Notebook: changes to a nanobody against an acyl carrier protein

The target is an acyl carrier protein from Burkholderiaceae, possibly one domain of it.

Target sequence, numbered from its first residue: MAITTEDVVDVFRRVFRQEIDISLDIPILDSGLKLESLRMMRALIEIQDLLGYELELENAFELFSLSINEFVEKLNTNNPVKTA

Starting nanobody, numbered straight along the chain rather than by an antibody scheme: QVQLVESGGGLVQAGGSLRLSCAASGFISRSTEIWWYRQAPGKEREWVAAINGKRGLTWYADSVKGRFTISRDNAKNTVYLQMNSLKPEDTAVYYCNVLIFLSRRNVEEYWGQGTQVTVSA

A model of the two together, with the target as the first chain:
């Protein structure tokens, strides 16, 4: 399943319980989110569920080093079942 | 079962250095991300540094970049936080944290008991 930037922002706001304006073009790590390992992981688990395939969750900080635009593009491009 | 023990805290003058250790016992994968947090009195706990176990990539909070270095010795199941150029505002209890995957959807979180770092002016 393809995800959108709006999907990701909605998950981040809900899971991190923060009202922040998240720029789509800066690294998520620099976005003002309070980085807690459990919340980062739960956000990725929810996004994994939206995508419909399993992510490499042990790489959480690497994924959060991307901007939201880069994150969405990478995860949609890596979807192994995008046409099935 | 996983246990984490932090050590290396103490009293140090501003500008000094300390090296914290987080020793893990029990079952921990080499790919497990390990995190350092700190909590000053009356403040919320804040993230300080993280290391990716699989790739060895590191990340730091802005407040410590250039001063702190996280490293990992997989053979010893130990993570280190080298803290240089310490400031009084670095005074806090420092905790390490790991997440253990029971499944792709189920994660357990483990914290150490913490080690006190006090930086005098």
């Amino acid at each position: 399943m393809a995800i959108t930037t709006e999907d990701v922002v909605d998950v981040f706001r809900r899971v991190f319980r923060q009202e922040i304006d998240i720029s789509l073009d800066i690294p998520i790590l620099d976005s003002g989110l309070k980085l807690e390992s459990l919340r980062m992981m739960r956000a990725l688990i929810e996004i994994q569920d939206l995508l419909g395939y399993e992510l490499e969750l042990e790489n959480a900080f690497e994924l959060f080093s991307l901007s939201i635009n880069e994150f969405v593009e990478k995860l949609n491009t890596n979807n192994p079942v995008k046409t099935a | 079962q996983v246990q984490l023990v932090e050590s290396g805290g103490g009293l140090v003058q501003a500008g000094g250095s300390l090296r914290l250790s987080c020793a893990a016992s029990g079952f921990i994968s080499r790919s497990t991300e390990i995190w350092w947090y700190r909590q000053a009195p009356g403040k919320e706990r804040e993230w300080v540094a993280a290391i990716n176990g699989k790739r060895g990539l590191t990340w730091y909070a802005d407040s410590v970049k250039g001063r702190f270095t996280i490293s990992r010795d997989n053979a010893k199941n130990t993570v280190y936080l080298q803290m240089n150029s310490l400031k009084p505002e670095d005074t806090a209890v420092y905790y390490c944290n790991v997440l253990i995957f029971l499944s792709r959807r189920n994660v357990e979180e483990y914290w150490g008991q913490g080690t006190q770092v006090t930086v005098s002016a």

Every structure and outcome below was computed, and none has been tested at the bench.

1. Trial 1 made the change E33I in CDR1, the binder's first variable loop. The starting design had no reliably placed pose, so what E33 touched could not be said. For E33I, binding to the target was predicted to be higher, and the change was kept. The new I33 lay against the target's E58 and F61. The likely reason is that a greasy side chain suits F61 better than a charged one, which would also sit poorly beside the acidic E58.

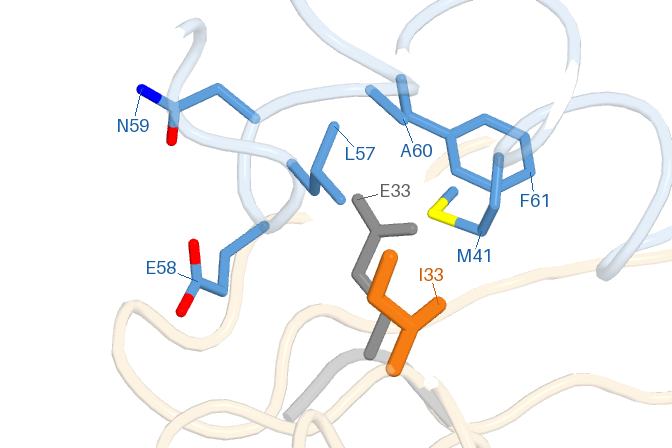
E33I in the binder, with the old side chain gray, the new one orange and the target's M41, L57, E58, N59, A60 and F61 blue. Throughout, dashed lines are the polar contacts of just the one model drawn; the text counts only contacts that most of the models share.

2. Trial 2 joined S31R in CDR1 to K54R in CDR2. In the incumbent, S31 hydrogen-bonded to the target's E58 and rested against it, while K54 had no lasting contact with the target. Where S31R + K54R was made, this binder's predicted affinity climbed, and both changes were kept. R31 now formed salt bridges with the target's E56 and E58; R54 only grazed E58. Added positive charge facing acidic residues probably helped, but the two changes were not separated.

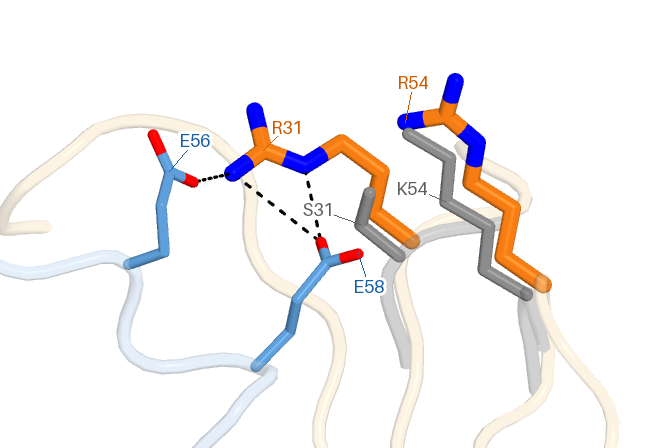
S31R and K54R in the binder, drawn with the target's E56 and E58.

3. Trial 3 joined R55N in CDR2 to R104W in CDR3. R55 had a salt bridge with the target's E62, and R104 had one with the target's E54, which it also packed against. With R55N + R104W, this binder was predicted to grip the target better, and the pair was carried forward. N55 kept a hydrogen bond to E62. W104 lay across the target's Q48 and E54, and its backbone hydrogen-bonded to Q48. Elsewhere, the binder's N52 gained hydrogen bonds to N59 and E62 and its Y37 gained one to S37, while W59 lost one to S65. The broad surface of tryptophan may have outweighed the lost charge pairs, though the share of each change is unknown.

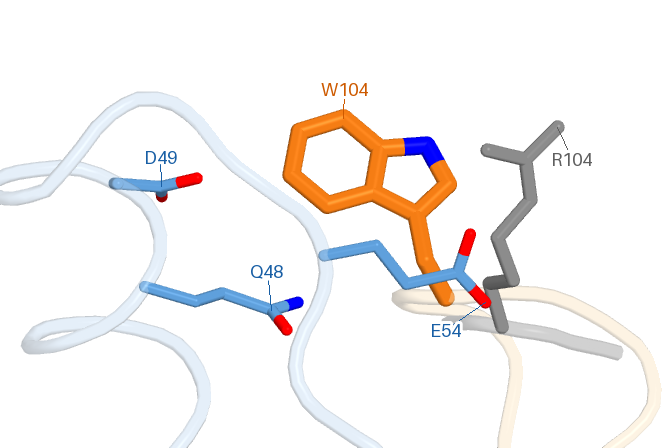
R104W in the binder, drawn with the target's Q48, D49 and E54.

4. Trial 4 made the change N52V in CDR2. N52 hydrogen-bonded to the backbone of the target's E58 and to N59 and E62. For the N52V variant, the interface with the target was predicted to bind far worse, and the incumbent stayed. V52 did little more than brush E58. Valine's side chain cannot hydrogen-bond, which probably explains much of the loss.

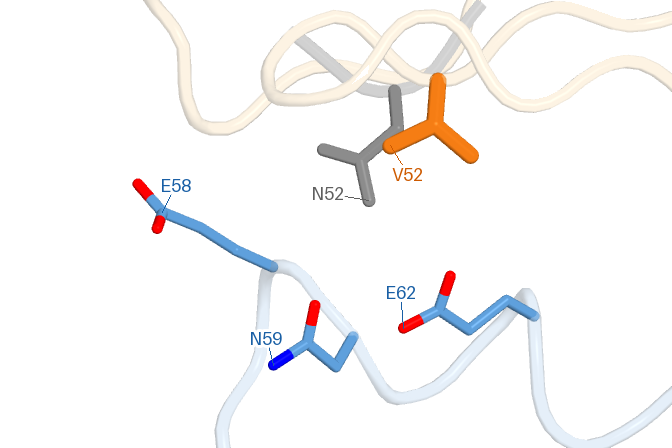
N52V in the binder, drawn with the target's E58, N59 and E62.

5. Trial 5 made the change W59I, at the far end of CDR2. W59 packed against four target residues: L29, F61, E62 and S65. Variant W59I, modelled against the target: a large predicted loss in affinity. The incumbent stayed. I59 still reached L29 and F61 but no longer covered E62 or S65, and the binder's W47 also came away from F61. Isoleucine is greasy but much smaller than tryptophan, so lost contact area is the likely cause.

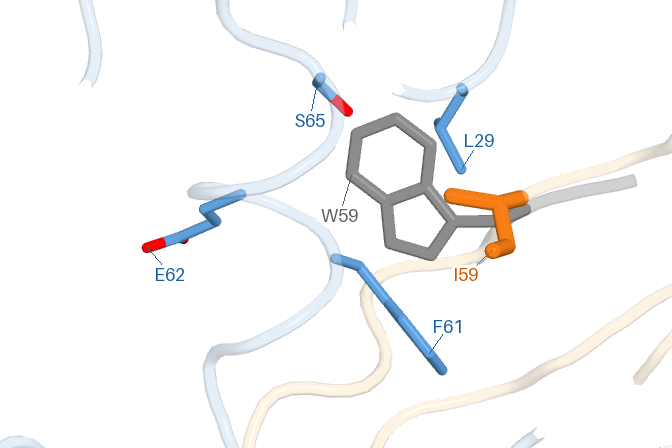
W59I in the binder, drawn with the target's L29, F61, E62 and S65.

6. Trial 6 made the change F101I in CDR3. F101 packed against the target's M41, L57 and E58. For F101I, binding to the target was predicted to be higher, and the change was kept. I101 held on to L57 and E58 but let go of M41, which the binder's V107 now packed against. The binder's E44 also gained a salt bridge with the target's K34. A smaller greasy residue may let the surroundings settle better, but the contacts do not prove it.

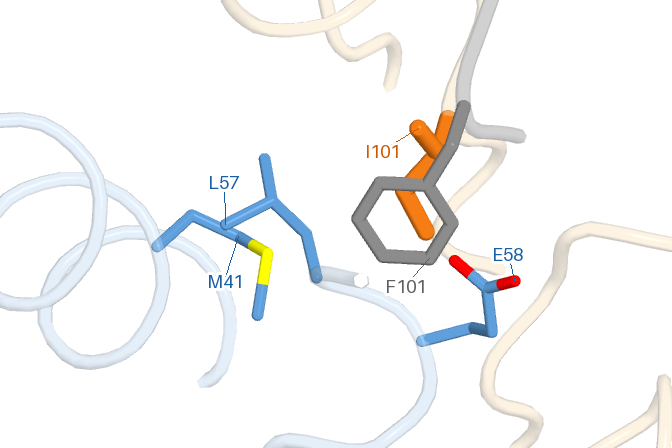
F101I in the binder, drawn with the target's M41, L57 and E58.

7. Trial 7 made the change I100Q, next door in CDR3. I100 had no lasting contact with the target. Where I100Q was made, this binder's predicted affinity was preserved, and the incumbent stayed. Q100 made no lasting contact either. Swapping a greasy residue for a polar one probably matters little where the side chain does not meet the target.

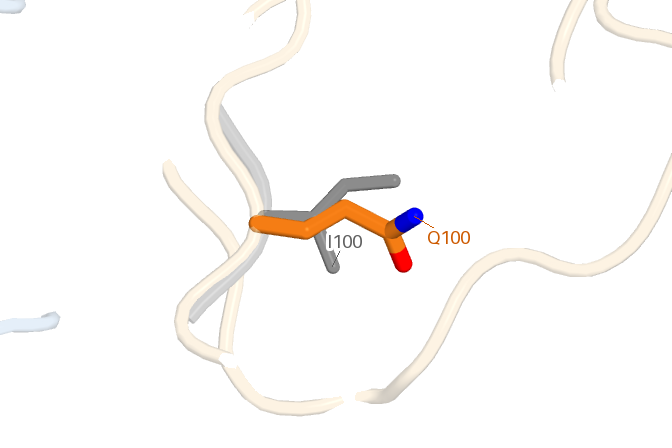
I100Q in the binder, where no target residue is close enough to be drawn.

8. Trial 8 joined W59R in CDR2 to I101N in CDR3. W59 packed against the target's L29, F61, E62 and S65, and I101 against its L57 and E58. With W59R + I101N, this binder was predicted to grip the target far worse, and the incumbent stayed. The variant had no reliable pose, so no new contacts can be described. Both changes put a polar side chain where a greasy one had packed, which is a plausible cause, but this trial cannot divide the blame.

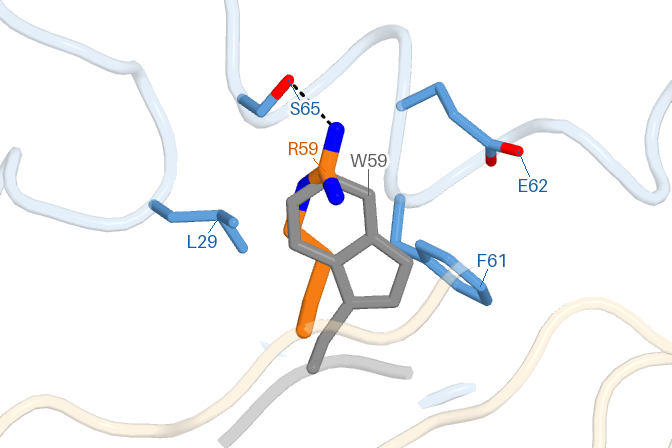
W59R in the binder, drawn with the target's L29, F61, E62 and S65.

9. Trial 9 made the change S103T in CDR3. S103 had no lasting contact with the target. For the S103T variant, the interface with the target was predicted to bind no differently, and the incumbent stayed. T103 grazed the target's L57, while the binder's L99 lost its packing against S37. Serine and threonine are close relatives, differing by one methyl group, so a small effect at this position is unsurprising.

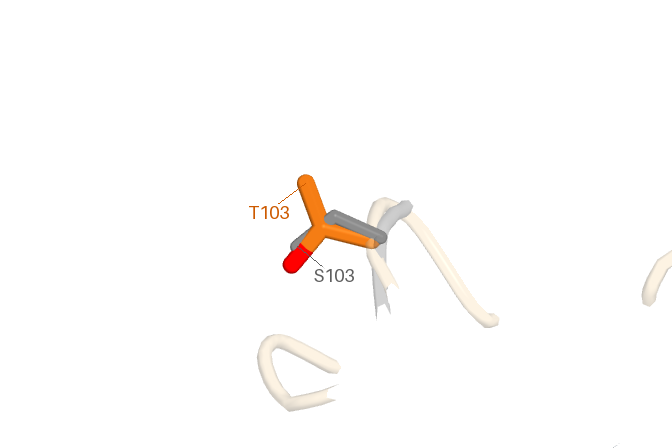
S103T in the binder, where no target residue is close enough to be drawn.

10. Trial 10 made the change R30L in CDR1. R30 had no lasting contact with the target, although it sat beside R31, which did. Variant R30L, modelled against the target: no predicted change in affinity. The incumbent stayed. L30 was equally idle. The positive charge of R30 was probably too far from the target's acids to count for much.

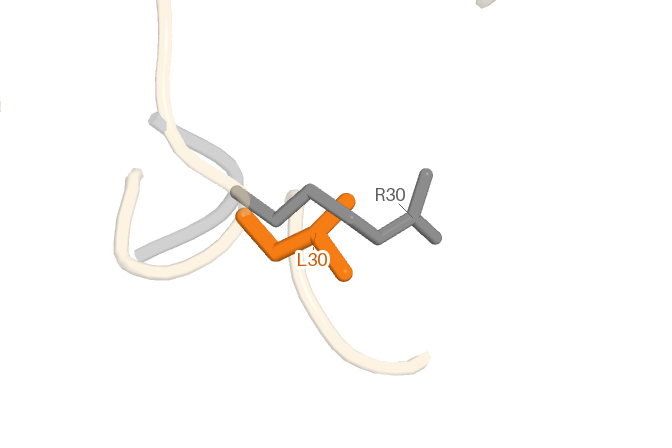
R30L in the binder, where no target residue is close enough to be drawn.

11. Trial 11 made the change N106T in CDR3. N106 had no lasting contact with the target. For N106T, binding to the target was predicted to be steady, and the incumbent stayed. T106 touched nothing lasting, and the binder's L99 again lost its packing against S37. One small polar side chain had replaced another away from the contact surface, which fits the flat result.

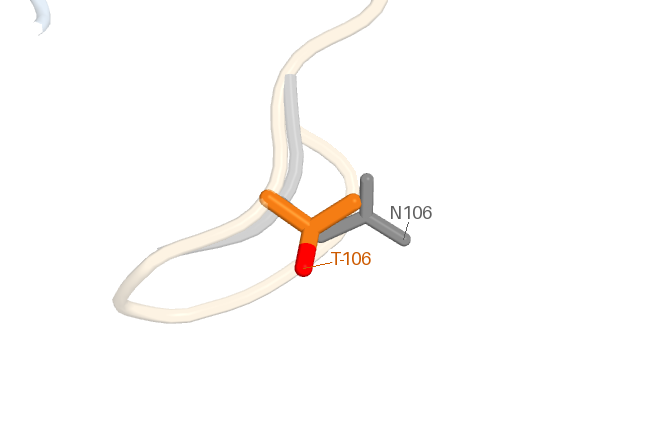
N106T in the binder, where no target residue is close enough to be drawn.

12. Trial 12 joined I33Q in CDR1 to N55D in CDR2. I33 packed against the target's E58 and F61, and N55 hydrogen-bonded to its E62. Where I33Q + N55D was made, this binder's predicted affinity slipped a long way, and the incumbent stayed. Q33 made only light contact with M41, L57, E58, A60 and F61, while D55 put a negative charge near that of E62. The binder's R31 stopped packing against E58, and N52 lost its hydrogen bond to N59. A polar residue facing F61 and two like charges together are both plausible causes; neither was isolated.

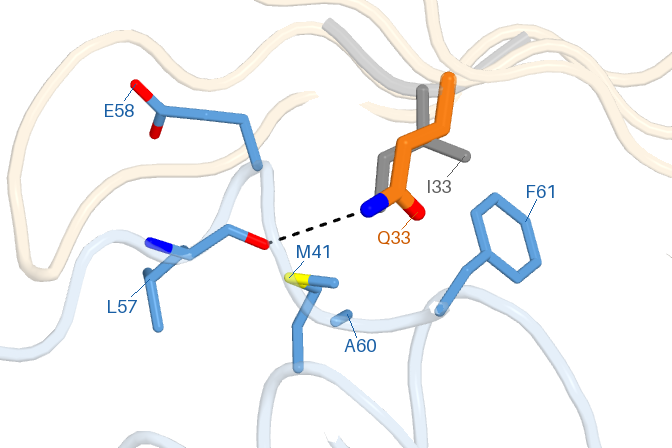
I33Q in the binder, drawn with the target's M41, L57, E58, A60 and F61.

13. Trial 13 joined R31N in CDR1 to N52P in CDR2. R31 had a salt bridge with the target's E58 and packed against it; N52 hydrogen-bonded to the backbone of E58 and to N59 and E62. With R31N + N52P, this binder was predicted to grip the target far worse, and the incumbent stayed. N31 and P52 each just skimmed E58, and the binder's I33 no longer packed against F61. The pair removed a positive charge and a hydrogen-bonding side chain, so both may have contributed, in unknown proportion.

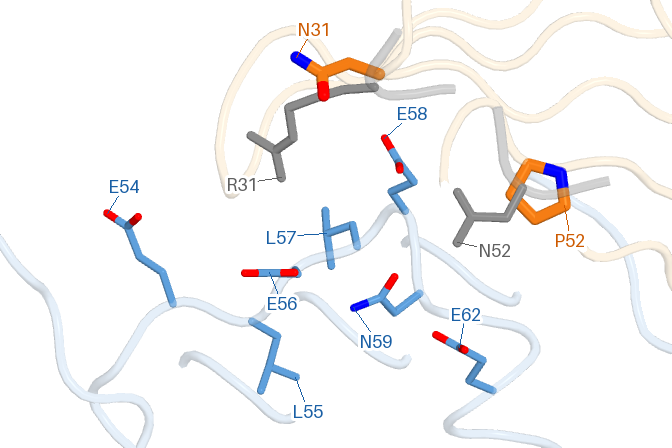
R31N and N52P in the binder, drawn with the target's E54, L55, E56, L57, E58, N59 and E62.

14. Trial 14 joined L57F in CDR2 to L99I in CDR3. The binder's L57 packed against the target's E62, and L99 against its S37 and M41. For the L57F + L99I variant, the interface with the target was predicted to bind no differently, and the incumbent stayed. F57 still packed against E62. I99 kept S37 and M41 and added L38, while the binder's N97 gained a hydrogen bond to S37. Each change replaced one greasy side chain with another, which probably explains the even result.

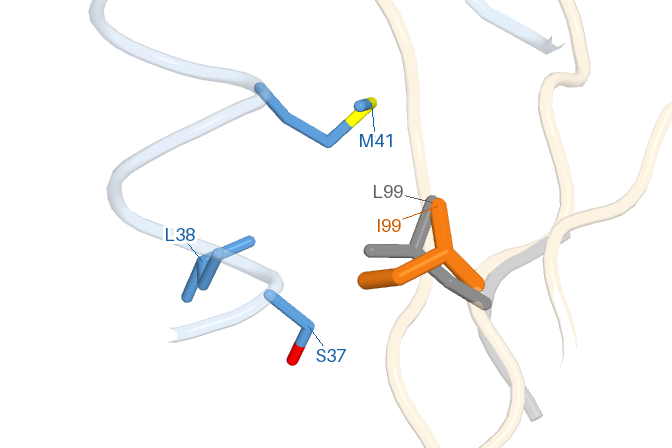
L99I in the binder, drawn with the target's S37, L38 and M41.

15. Trial 15 made the change W59R in CDR2 on its own. W59 packed against the target's L29, F61, E62 and S65. Variant W59R, modelled against the target: a large predicted loss in affinity. The incumbent stayed. R59 packed against F61 alone. Its positive charge lay in an acidic neighbourhood, yet that did not make up for the lost aromatic surface, the likeliest cause. This change was therefore enough by itself for a large predicted loss, though I101N may still have added to the one in trial 8.

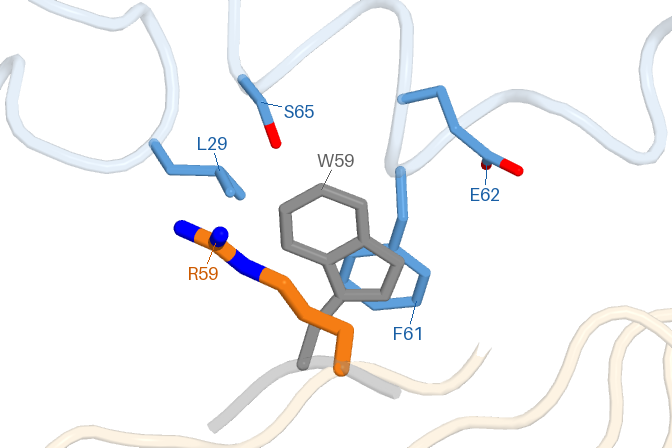
W59R in the binder, made alone and drawn with the target's L29, F61, E62 and S65.

16. Trial 16 joined A50Y to N52R, both in CDR2. A50 packed against the target's F61, and N52 hydrogen-bonded to the backbone of E58 and to N59 and E62. For A50Y + N52R, binding to the target was predicted to be far lower, and the incumbent stayed. No reliable pose came out, so the new contacts are unknown. Two much larger side chains may not fit in a closely packed spot, but the two changes cannot be told apart.

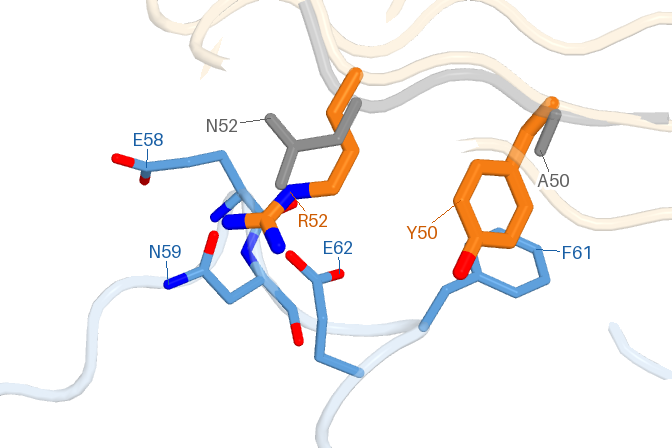
A50Y and N52R, with the variant laid onto the earlier design's pose and the target's E58, N59, F61 and E62 drawn.

17. Trial 17 made the change N52S in CDR2. N52 hydrogen-bonded to the backbone of the target's E58 and to N59 and E62. Where N52S was made, this binder's predicted affinity fell a long way, and the incumbent stayed. S52 barely met E58 and kept none of those hydrogen bonds. Serine is polar but shorter than asparagine, so it probably could not reach the same partners.

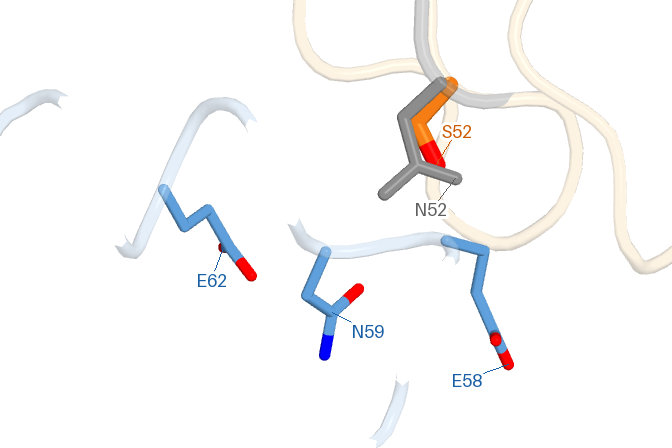
N52S in the binder, drawn with the target's E58, N59 and E62.

18. Trial 18 made the change W35Y in CDR1. W35 packed against the target's S37, M40 and F61. With W35Y, this binder was predicted to grip the target worse, a plain loss rather than a large one, and the incumbent stayed. Y35 kept S37 and F61 but lost M40. The binder's Y37 exchanged a hydrogen bond with S37 for one to the backbone of L35. Tyrosine is aromatic but smaller and more polar than tryptophan, which may account for the weaker packing.

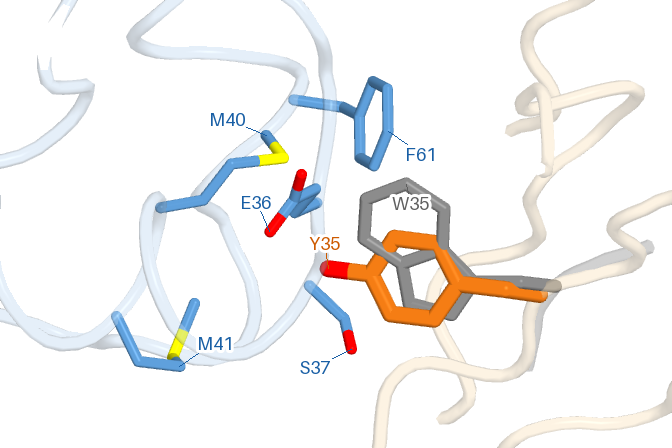
W35Y in the binder, drawn with the target's E36, S37, M40, M41 and F61.

19. Trial 19 made the change N55G in CDR2. N55 hydrogen-bonded to the target's E62. For the N55G variant, the interface with the target was predicted to bind far worse, and the incumbent stayed. G55 had no lasting contact, and the binder's N52 lost its hydrogen bonds to E62 and to the backbone of E58. Glycine has no side chain to bond with, and its flexibility may also have loosened the loop that holds N52.

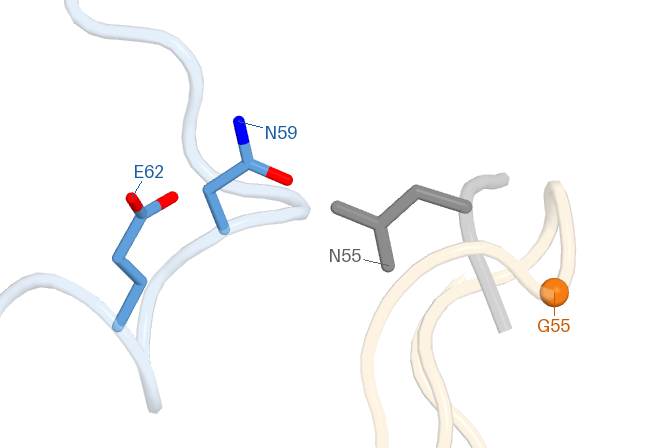
N55G in the binder, drawn with the target's N59 and E62.

The best design overall was the incumbent left by trial 6, carrying E33I, S31R, K54R, R55N, R104W and F101I. Its predicted binding was far better than that of the start, and its modelled interface was confident.

Final nanobody: QVQLVESGGGLVQAGGSLRLSCAASGFISRRTIIWWYRQAPGKEREWVAAINGRNGLTWYADSVKGRFTISRDNAKNTVYLQMNSLKPEDTAVYYCNVLIILSWRNVEEYWGQGTQVTVSA

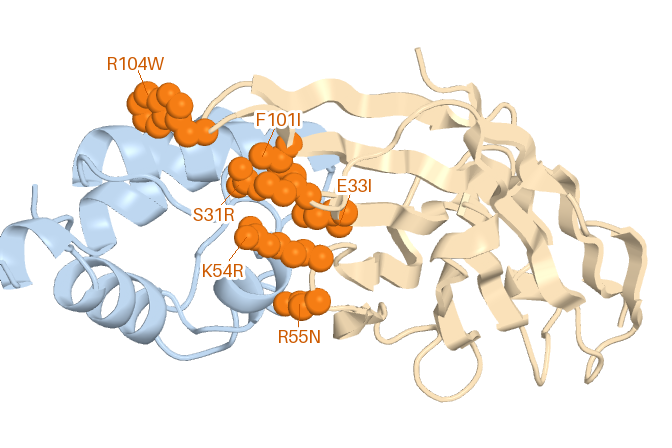
The whole final complex, with the target pale blue, the binder pale orange and the side chains that differ from the start shown as orange spheres.

What this target wants from a binder, as far as the predictions go, is a greasy, partly aromatic core ringed by side chains that can answer its acids. The core centres on the target's F61. The predictions favor tryptophan at binder position 59, where both isoleucine and arginine brought large losses, and at 35, where tyrosine was plainly weaker. Isoleucine is favored at 33. At 101 it was preferred to phenylalanine, while asparagine there was tried only alongside W59R.

Around that core, N52 and N55 look hardest to replace. All four substitutes at 52 came with large losses, and valine and serine did so alone, so the predictions favor asparagine's particular reach and hydrogen bonding. At 55, asparagine is favored over glycine; aspartate, tested only with I33Q, would bring a like charge to the target's E62. Arginine at 31 and 54 suits the acidic E58, although their separate worth was never measured, even by computation. Tryptophan at 104 came in together with N55 and carries the same doubt.

Positions 30, 100, 103 and 106 tolerated the changes tried and made no lasting contact, so they offer room for adjusting other properties. Positions 57 and 99 do touch the target but accepted a swap between greasy residues. The predictions advise against trimming the large aromatics, breaking the hydrogen bonds of N52 and N55, or adding negative charge beside the target's glutamates.